# Mutating a nanobody against an RNA polymerase sigma factor

The target is an RNA polymerase sigma factor from Actinomycetota, possibly a single domain of it.

Target sequence: MPPLRRLDPDRVAEHLPRLYRAARAWTRSREEAEDLVQETYARVLARPRLLRNEDELGYLLRSLRNTLISQRRAQSRRPVTTELVDEATVGTRASDDPAQAVEIHQVYAAISQLPDEFKDALVAVDIAGLSYPEAARSLGVPEGTLTSRLFRARDRVARLLSD

Starting nanobody, numbered sequentially along the chain: QVQLVESGGGLAKPGGSLRLSCVATGTEFRLSALGWYRQAPGKDRELVAEIVPDRDTKYADSVKGRFTISRDDAKNAVYLQMSDLKSEDTAVYYCNIREPRIVLGRPGRYNYWGQGTRVTVSS

Modelled complex:
Amino acid sequence: MPPLRRLDPDRVAEHLPRLYRAARAWTRSREEAEDLVQETYARVLARPRLLRNEDELGYLLRSLRNTLISQRRAQSRRPVTTELVDEATVGTRASDDPAQAVEIHQVYAAISQLPDEFKDALVAVDIAGLSYPEAARSLGVPEGTLTSRLFRARDRVARLLSD
Amino acid sequence: QVQLVESGGGLAKPGGSLRLSCVATGTEFRLSALGWYRQAPGKDRELVAEIVPDRDTKYADSVKGRFTISRDDAKNAVYLQMSDLKSEDTAVYYCNIREPRIVLGRPGRYNYWGQGTRVTVSS
Repeated sequence: MPPLRRLDPDRVAEHLPRLYRAARAWTRSREEAEDLVQETYARVLARPRLLRNEDELGYLLRSLRNTLISQRRAQSRRPVTTELVDEATVGTRASDDPAQAVEIHQVYAAISQLPDEFKDALVAVDIAGLSYPEAARSLGVPEGTLTSRLFRARDRVARLLSD
Repeated sequence: QVQLVESGGGLAKPGGSLRLSCVATGTEFRLSALGWYRQAPGKDRELVAEIVPDRDTKYADSVKGRFTISRDDAKNAVYLQMSDLKSEDTAVYYCNIREPRIVLGRPGRYNYWGQGTRVTVSS
């Protein structure tokens, strides 16, 4: 039986690069992604869970998604704030290869166009790096549902970026 | 690394049946669209049937109601049941696996093809 361990700031920090990439896929700007990660961090560390190591990233990703939903509910009570430039837009990232900078922006834009269930599957696996069983558990769906959604997500993104 | 082995082709009489099989190694079927294409002499390769992971299927009009595609993801196998065969079904049949991927910011559709299995329908 794998050991259970309590989440702490050092363990959360190990996962933050993957969480940040997921936040970037779900939000419109670098600032919004950073705010989402910071609020998620505060929530999960305020009541640390007892988890197996392999369950930590899936739990954190689900927590990130739930925090996003809460933030969007709060935003609907205020005047709409238009999305602004994120770090993947033209000239905001330091890159020696302009084709790579444009391609990364186009990938994020294509992901943003996906229906939520397809986007969530793609983010869990391709962005956050969960295994298929981990992603299925994190999203609360059978693994077969995960793989068909992942196929649809990947196929649509590839189609959008063709030509 | 990805290898496809087709089988089940051969000679058939009009009205007869054949079952084509394709078994793959080096890929995971659950994330791929699987298909059968055919190429008759002097013609372009054409889609015969395709099946995606959620089991939606697509058939060429010329084979609807006569051919059935199926998949067994546990065995990494895709099948084409051909019934009521006609002379115009004579062709080399190719197994296709299409795997959409997002790799290092390079989304793409990766296609893998078998060597083909010959089907001849003659009286």

All structures and rankings here are computed predictions, and none has been confirmed by experiment.

## The three CDR loops

The first mutant changes the nanobody's Asp54 to Tyr and ranks far lower than the starting design. Asp54, in CDR2, forms a salt bridge with target Arg152. The mutant cannot be placed reliably, so its contacts are unknown. Tyrosine removes the charge but also adds a bulky ring, which may be hard to accommodate here.

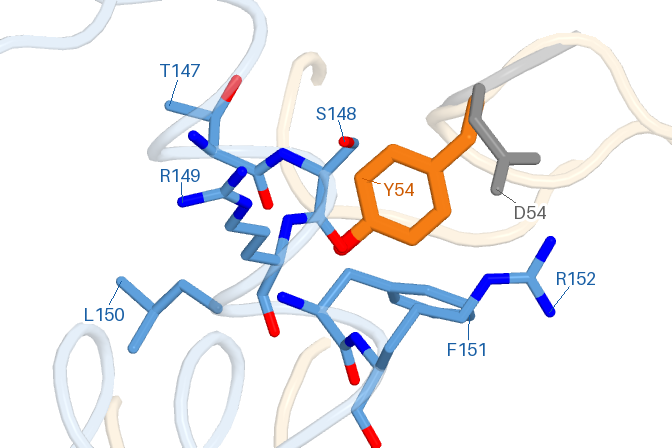
Asp54 to Tyr, overlaid on the earlier pose near target Ser148, Phe151 and Arg152, with the old side chain gray, the new one orange and target residues blue. Dashes in these pictures mark polar contacts in a single prediction; the text follows the consensus of the predictions, so the two can differ.

Changing Arg30 to Ser in CDR1 gives a lower rank. The arginine lies against target Tyr132 and Thr147 and pairs its positive charge with target Glu143. No dependable pose emerges for the mutant, but a short, neutral serine probably cannot replace either the reach or the charge.

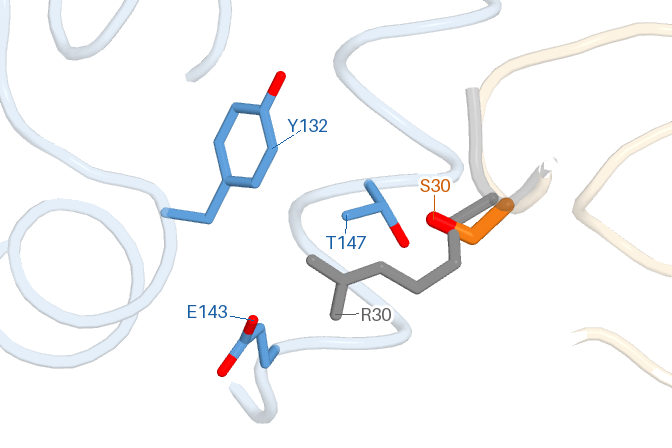
Arg30 to Ser, overlaid on the earlier pose beside target Tyr132, Glu143 and Thr147.

A double mutant, Pro53 to Gln with Pro107 to Gly, ranks far lower. Pro53 in CDR2 rests on target Ser148 and Phe151, while Pro107 in CDR3 meets target Leu161. The mutant's placement is uncertain. Losing these rings may loosen both loops and remove nonpolar contact, though neither mutation can be blamed individually. The starting design remains the best design so far.

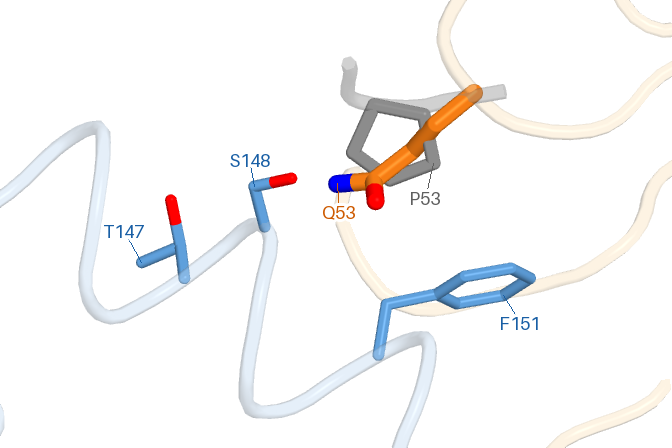
Pro53 to Gln, with target Thr147, Ser148 and Phe151.

## CDR3 along the target's helices

With Ile102 changed to Phe, the design ranks higher. Isoleucine touches target Leu122 and Val157, whereas phenylalanine extends across target Val107, Ile111, Leu122, Asp126 and Ile127. The larger ring probably fills this mostly hydrophobic patch more completely. Phe102 is carried forward in the best design so far.

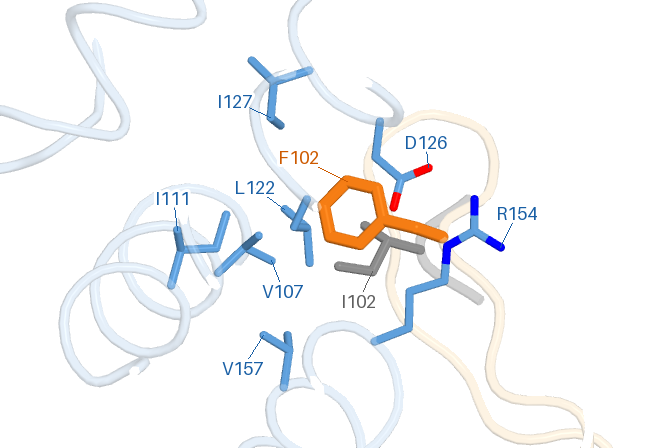
Ile102 to Phe, among target Val107, Ile111, Leu122, Asp126, Ile127 and Val157.

Gly108 to Asp leaves the rank about the same and is not kept. Both residues only graze target Ala158, so the added carboxylate appears to find no useful partner.

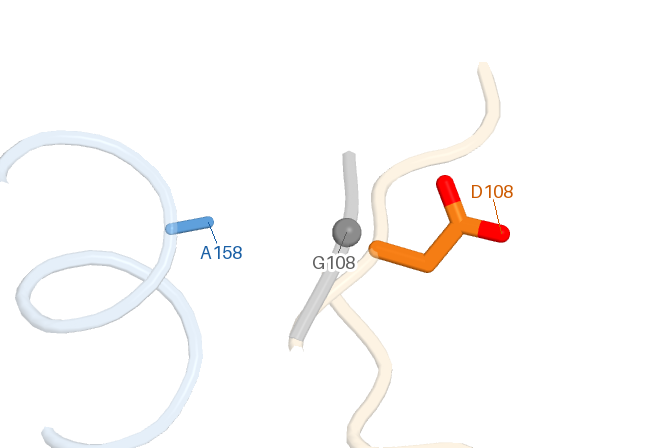
Gly108 to Asp, beside target Ala158.

Next comes Arg98 to Tyr, which ranks higher. Arginine forms a salt bridge with target Asp155. Tyrosine hydrogen-bonds to that same aspartate and lies against both it and target Phe151. The nanobody's Phe102 also gains contact with target Arg154. A ring with a hydroxyl seems well suited to a spot where aromatic and acidic residues sit together. The best design so far now carries Tyr98 and Phe102.

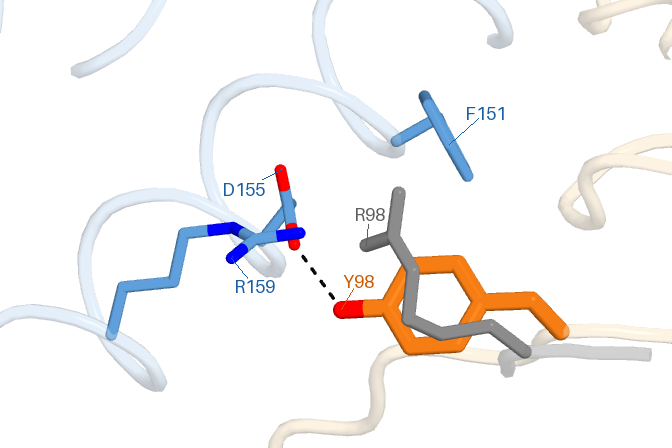
Arg98 to Tyr, with target Phe151, Asp155 and Arg159.

Combining Pro100 to Leu with Arg101 to Gly sends the design far lower, and both are discarded. Pro100 nestles against target Phe151, Arg154 and Asp155, while Arg101 only brushes target Arg154. The mutant has no trustworthy pose. Proline's more extensive contact makes its loss the likelier cause, but glycine could also make the loop too flexible.

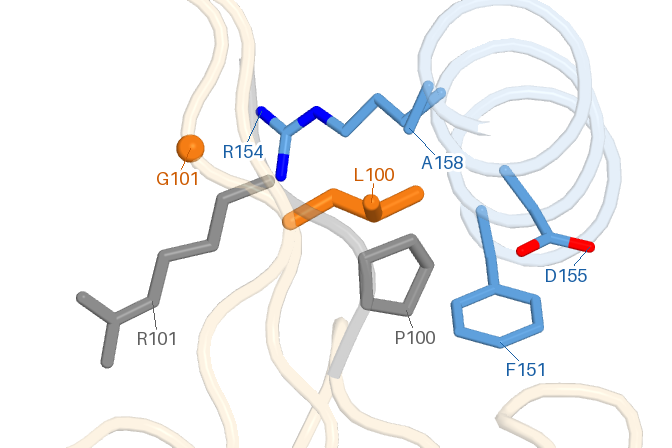
Pro100 to Leu and Arg101 to Gly, near target Phe151, Arg154 and Asp155.

The mutant with Tyr98 changed to Trp also ranks far lower. Tryptophan still contacts target Phe151 and Asp155 but lacks tyrosine's hydrogen bond. Elsewhere, the nanobody's Arg109 leaves target Ala158 and pairs with target Asp155, and Phe102 loses target Ile111. The larger ring may disturb how CDR3 is seated, so aromatic character alone seems insufficient. Tyr98 stays.

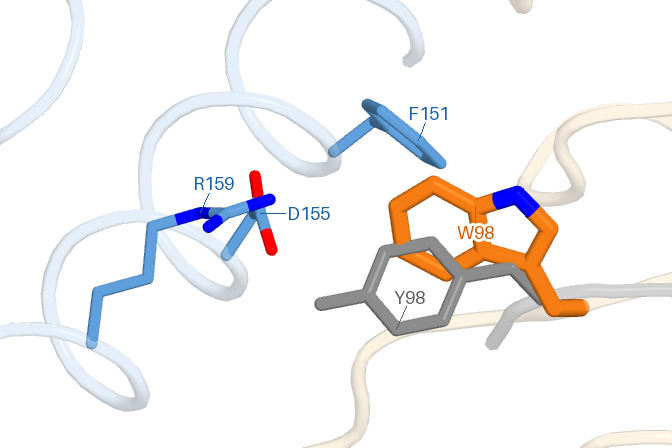
Tyr98 to Trp, with target Phe151, Asp155 and Arg159.

Phe102 to Trp makes little difference to the rank. Tryptophan retains target Val107, Ile111, Leu122, Asp126 and Val157 but gives up Ile127 and Arg154, while the nanobody's Glu28 settles against target Tyr132. This patch appears to accept either ring without rewarding the extra size, and Phe102 is retained.

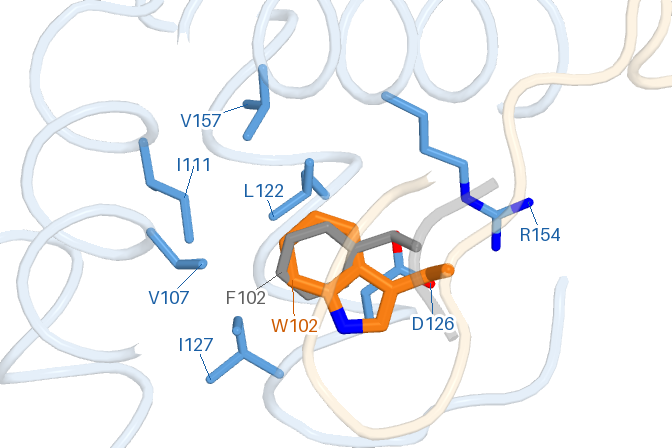
Phe102 to Trp, among target Val107, Ile111, Leu122, Asp126 and Val157.

## CDR2 and CDR3 around target Phe151

Asp54 to Gln ranks about level with the best design so far and is not adopted. Aspartate touches target Ser148 and pairs with target Arg152. Glutamine loses that salt bridge and contacts target Gly144 and Ser148. The charge therefore looks dispensable, at least in this design, which suggests that tyrosine's earlier drop owed more to bulk or shape.

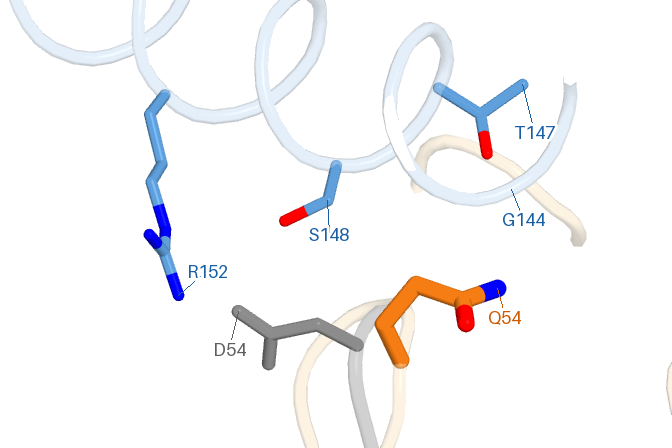
Asp54 to Gln, with target Gly144, Ser148 and Arg152.

Tyr98 to Asn, together with Gly108 to Ser, ranks lower. Asparagine scarcely reaches target Phe151 and loses the hydrogen bond to target Asp155. Serine, like glycine, just skims target Ala158. The nanobody's Arg109 again trades target Ala158 for a salt bridge with target Asp155. Since position 108 tolerated aspartate, the shortened side chain at 98 is the likelier cause, although this pair cannot establish that. Neither mutation is kept.

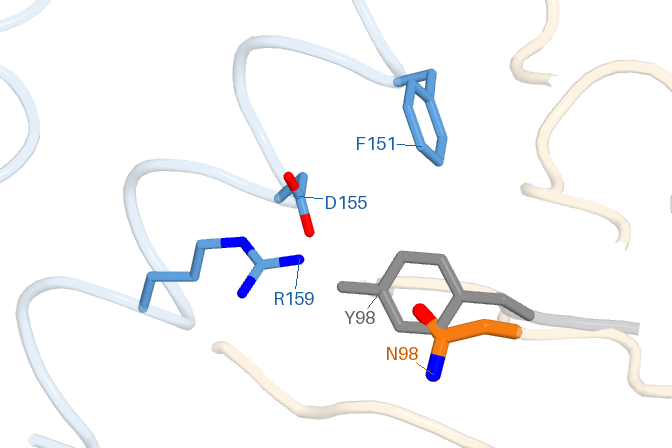
Tyr98 to Asn, with target Phe151, Asp155 and Arg159.

On its own, Pro100 to Arg ranks far lower, so the proline stays. With no reliable pose, nothing shows what becomes of its contacts with target Phe151, Arg154 and Asp155. Both mutants lacking this proline fall sharply, suggesting that its compact shape or its restraint of the backbone matters.

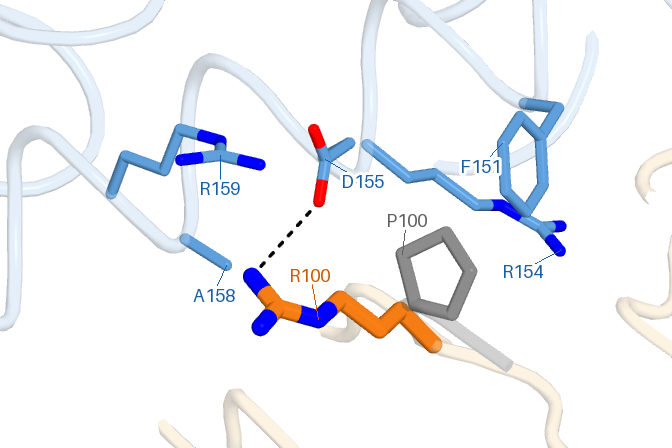
Pro100 to Arg, near target Phe151, Arg154 and Asp155.

## CDR1 and the outer stretch of CDR3

The rank is essentially unchanged by Glu28 to Asn, which is not carried forward. Either side chain hydrogen-bonds to target Tyr132, and in the mutant the nanobody's Leu31 also meets target Phe151. A neutral polar group appears to serve as well as an acid here.

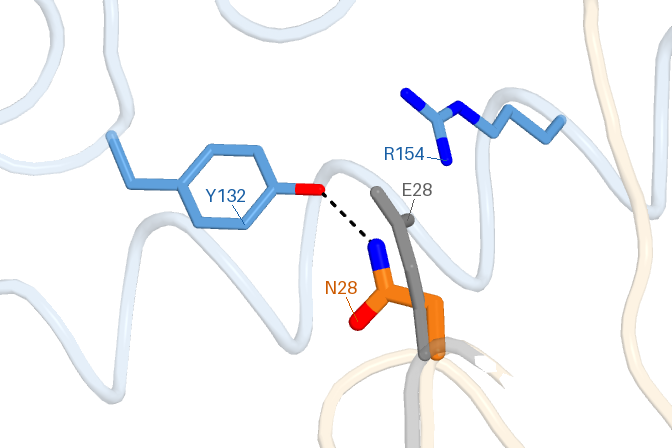
Glu28 to Asn, with target Tyr132 and Arg154.

A mutant pairing Leu31 to Pro with Leu104 to Asn ranks higher. Leu31 contacts target Tyr132, Thr147 and Leu150, of which proline keeps only Tyr132. Neither residue at 104 touches the target consistently. Elsewhere, the nanobody's Arg106 gains contact with target Glu103, and Phe102 loses target Ile127. These contacts do not clearly explain the rise. A change in loop shape is possible, but neither mutation can be credited alone. Both enter the best design so far.

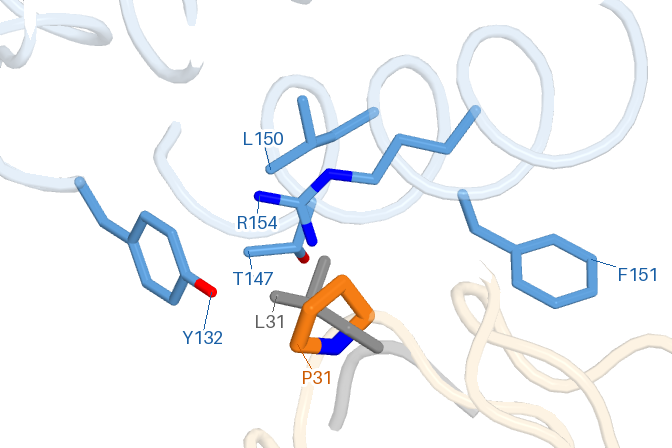
Leu31 to Pro, with target Tyr132, Thr147 and Leu150.

Changing Arg109 to His ranks far lower and is dropped. Arginine lies along target Ala158 and Arg159 and hydrogen-bonds to target Ser162, whereas histidine makes no lasting contact. The nanobody's Glu28 loses its hydrogen bond to target Tyr132 and its salt bridge to target Arg154, and Phe102 also loses Arg154. New contacts, Glu28 against target Tyr132 and a backbone hydrogen bond from Pro100 to target Arg154, do not compensate. Arginine's reach seems to outweigh any repulsion from target Arg159.

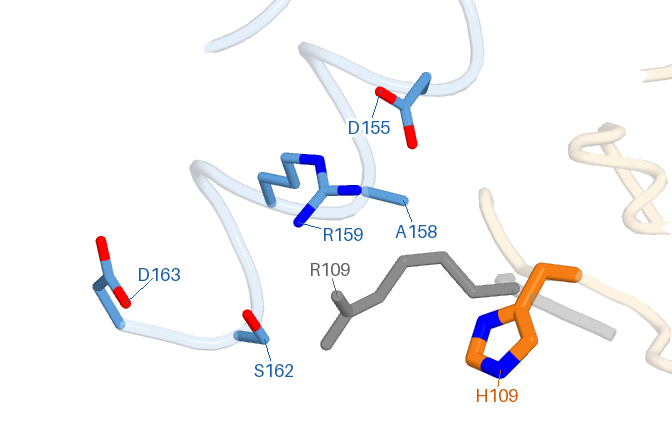
Arg109 to His, with target Asp155, Ala158, Arg159 and Ser162.

## The interface as a whole

The best design overall carries Leu31 to Pro, Arg98 to Tyr, Ile102 to Phe and Leu104 to Asn. It ranks far higher than the start, and its interface is predicted with moderate confidence.

Final sequence: QVQLVESGGGLAKPGGSLRLSCVATGTEFRPSALGWYRQAPGKDRELVAEIVPDRDTKYADSVKGRFTISRDDAKNAVYLQMSDLKSEDTAVYYCNIYEPRFVNGRPGRYNYWGQGTRVTVSS

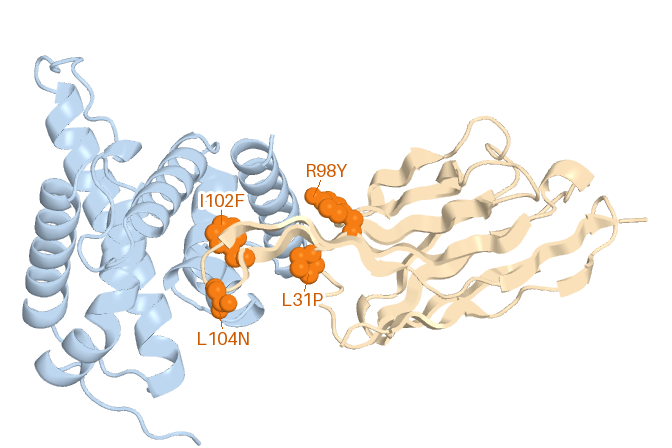
The final complex, with the target pale blue, the nanobody pale orange and the mutated side chains as orange spheres.

The predictions favor a binder that surrounds target Phe151, here with Ala33, Val52, Pro53, Tyr98 and Pro100. Position 98 does best with tyrosine, which both covers that ring and hydrogen-bonds to target Asp155, and position 100 with proline. At 102, phenylalanine or tryptophan suits the hydrophobic patch around target Val107, Leu122 and Val157, with Pro107 covering neighboring surface.

Arginine is favored at 30, facing target Glu143, and at 109, reaching target Ser162. Arg106 also pairs with target Glu103, though it was never mutated. Pro31 and Asn104 are supported only as a pair, while positions 28, 54 and 108 tolerate some polar replacements.

The predictions weigh against tyrosine at 54, tryptophan and probably asparagine at 98, replacing Pro100, removing Pro53 and Pro107 together, and shortening Arg30 or Arg109.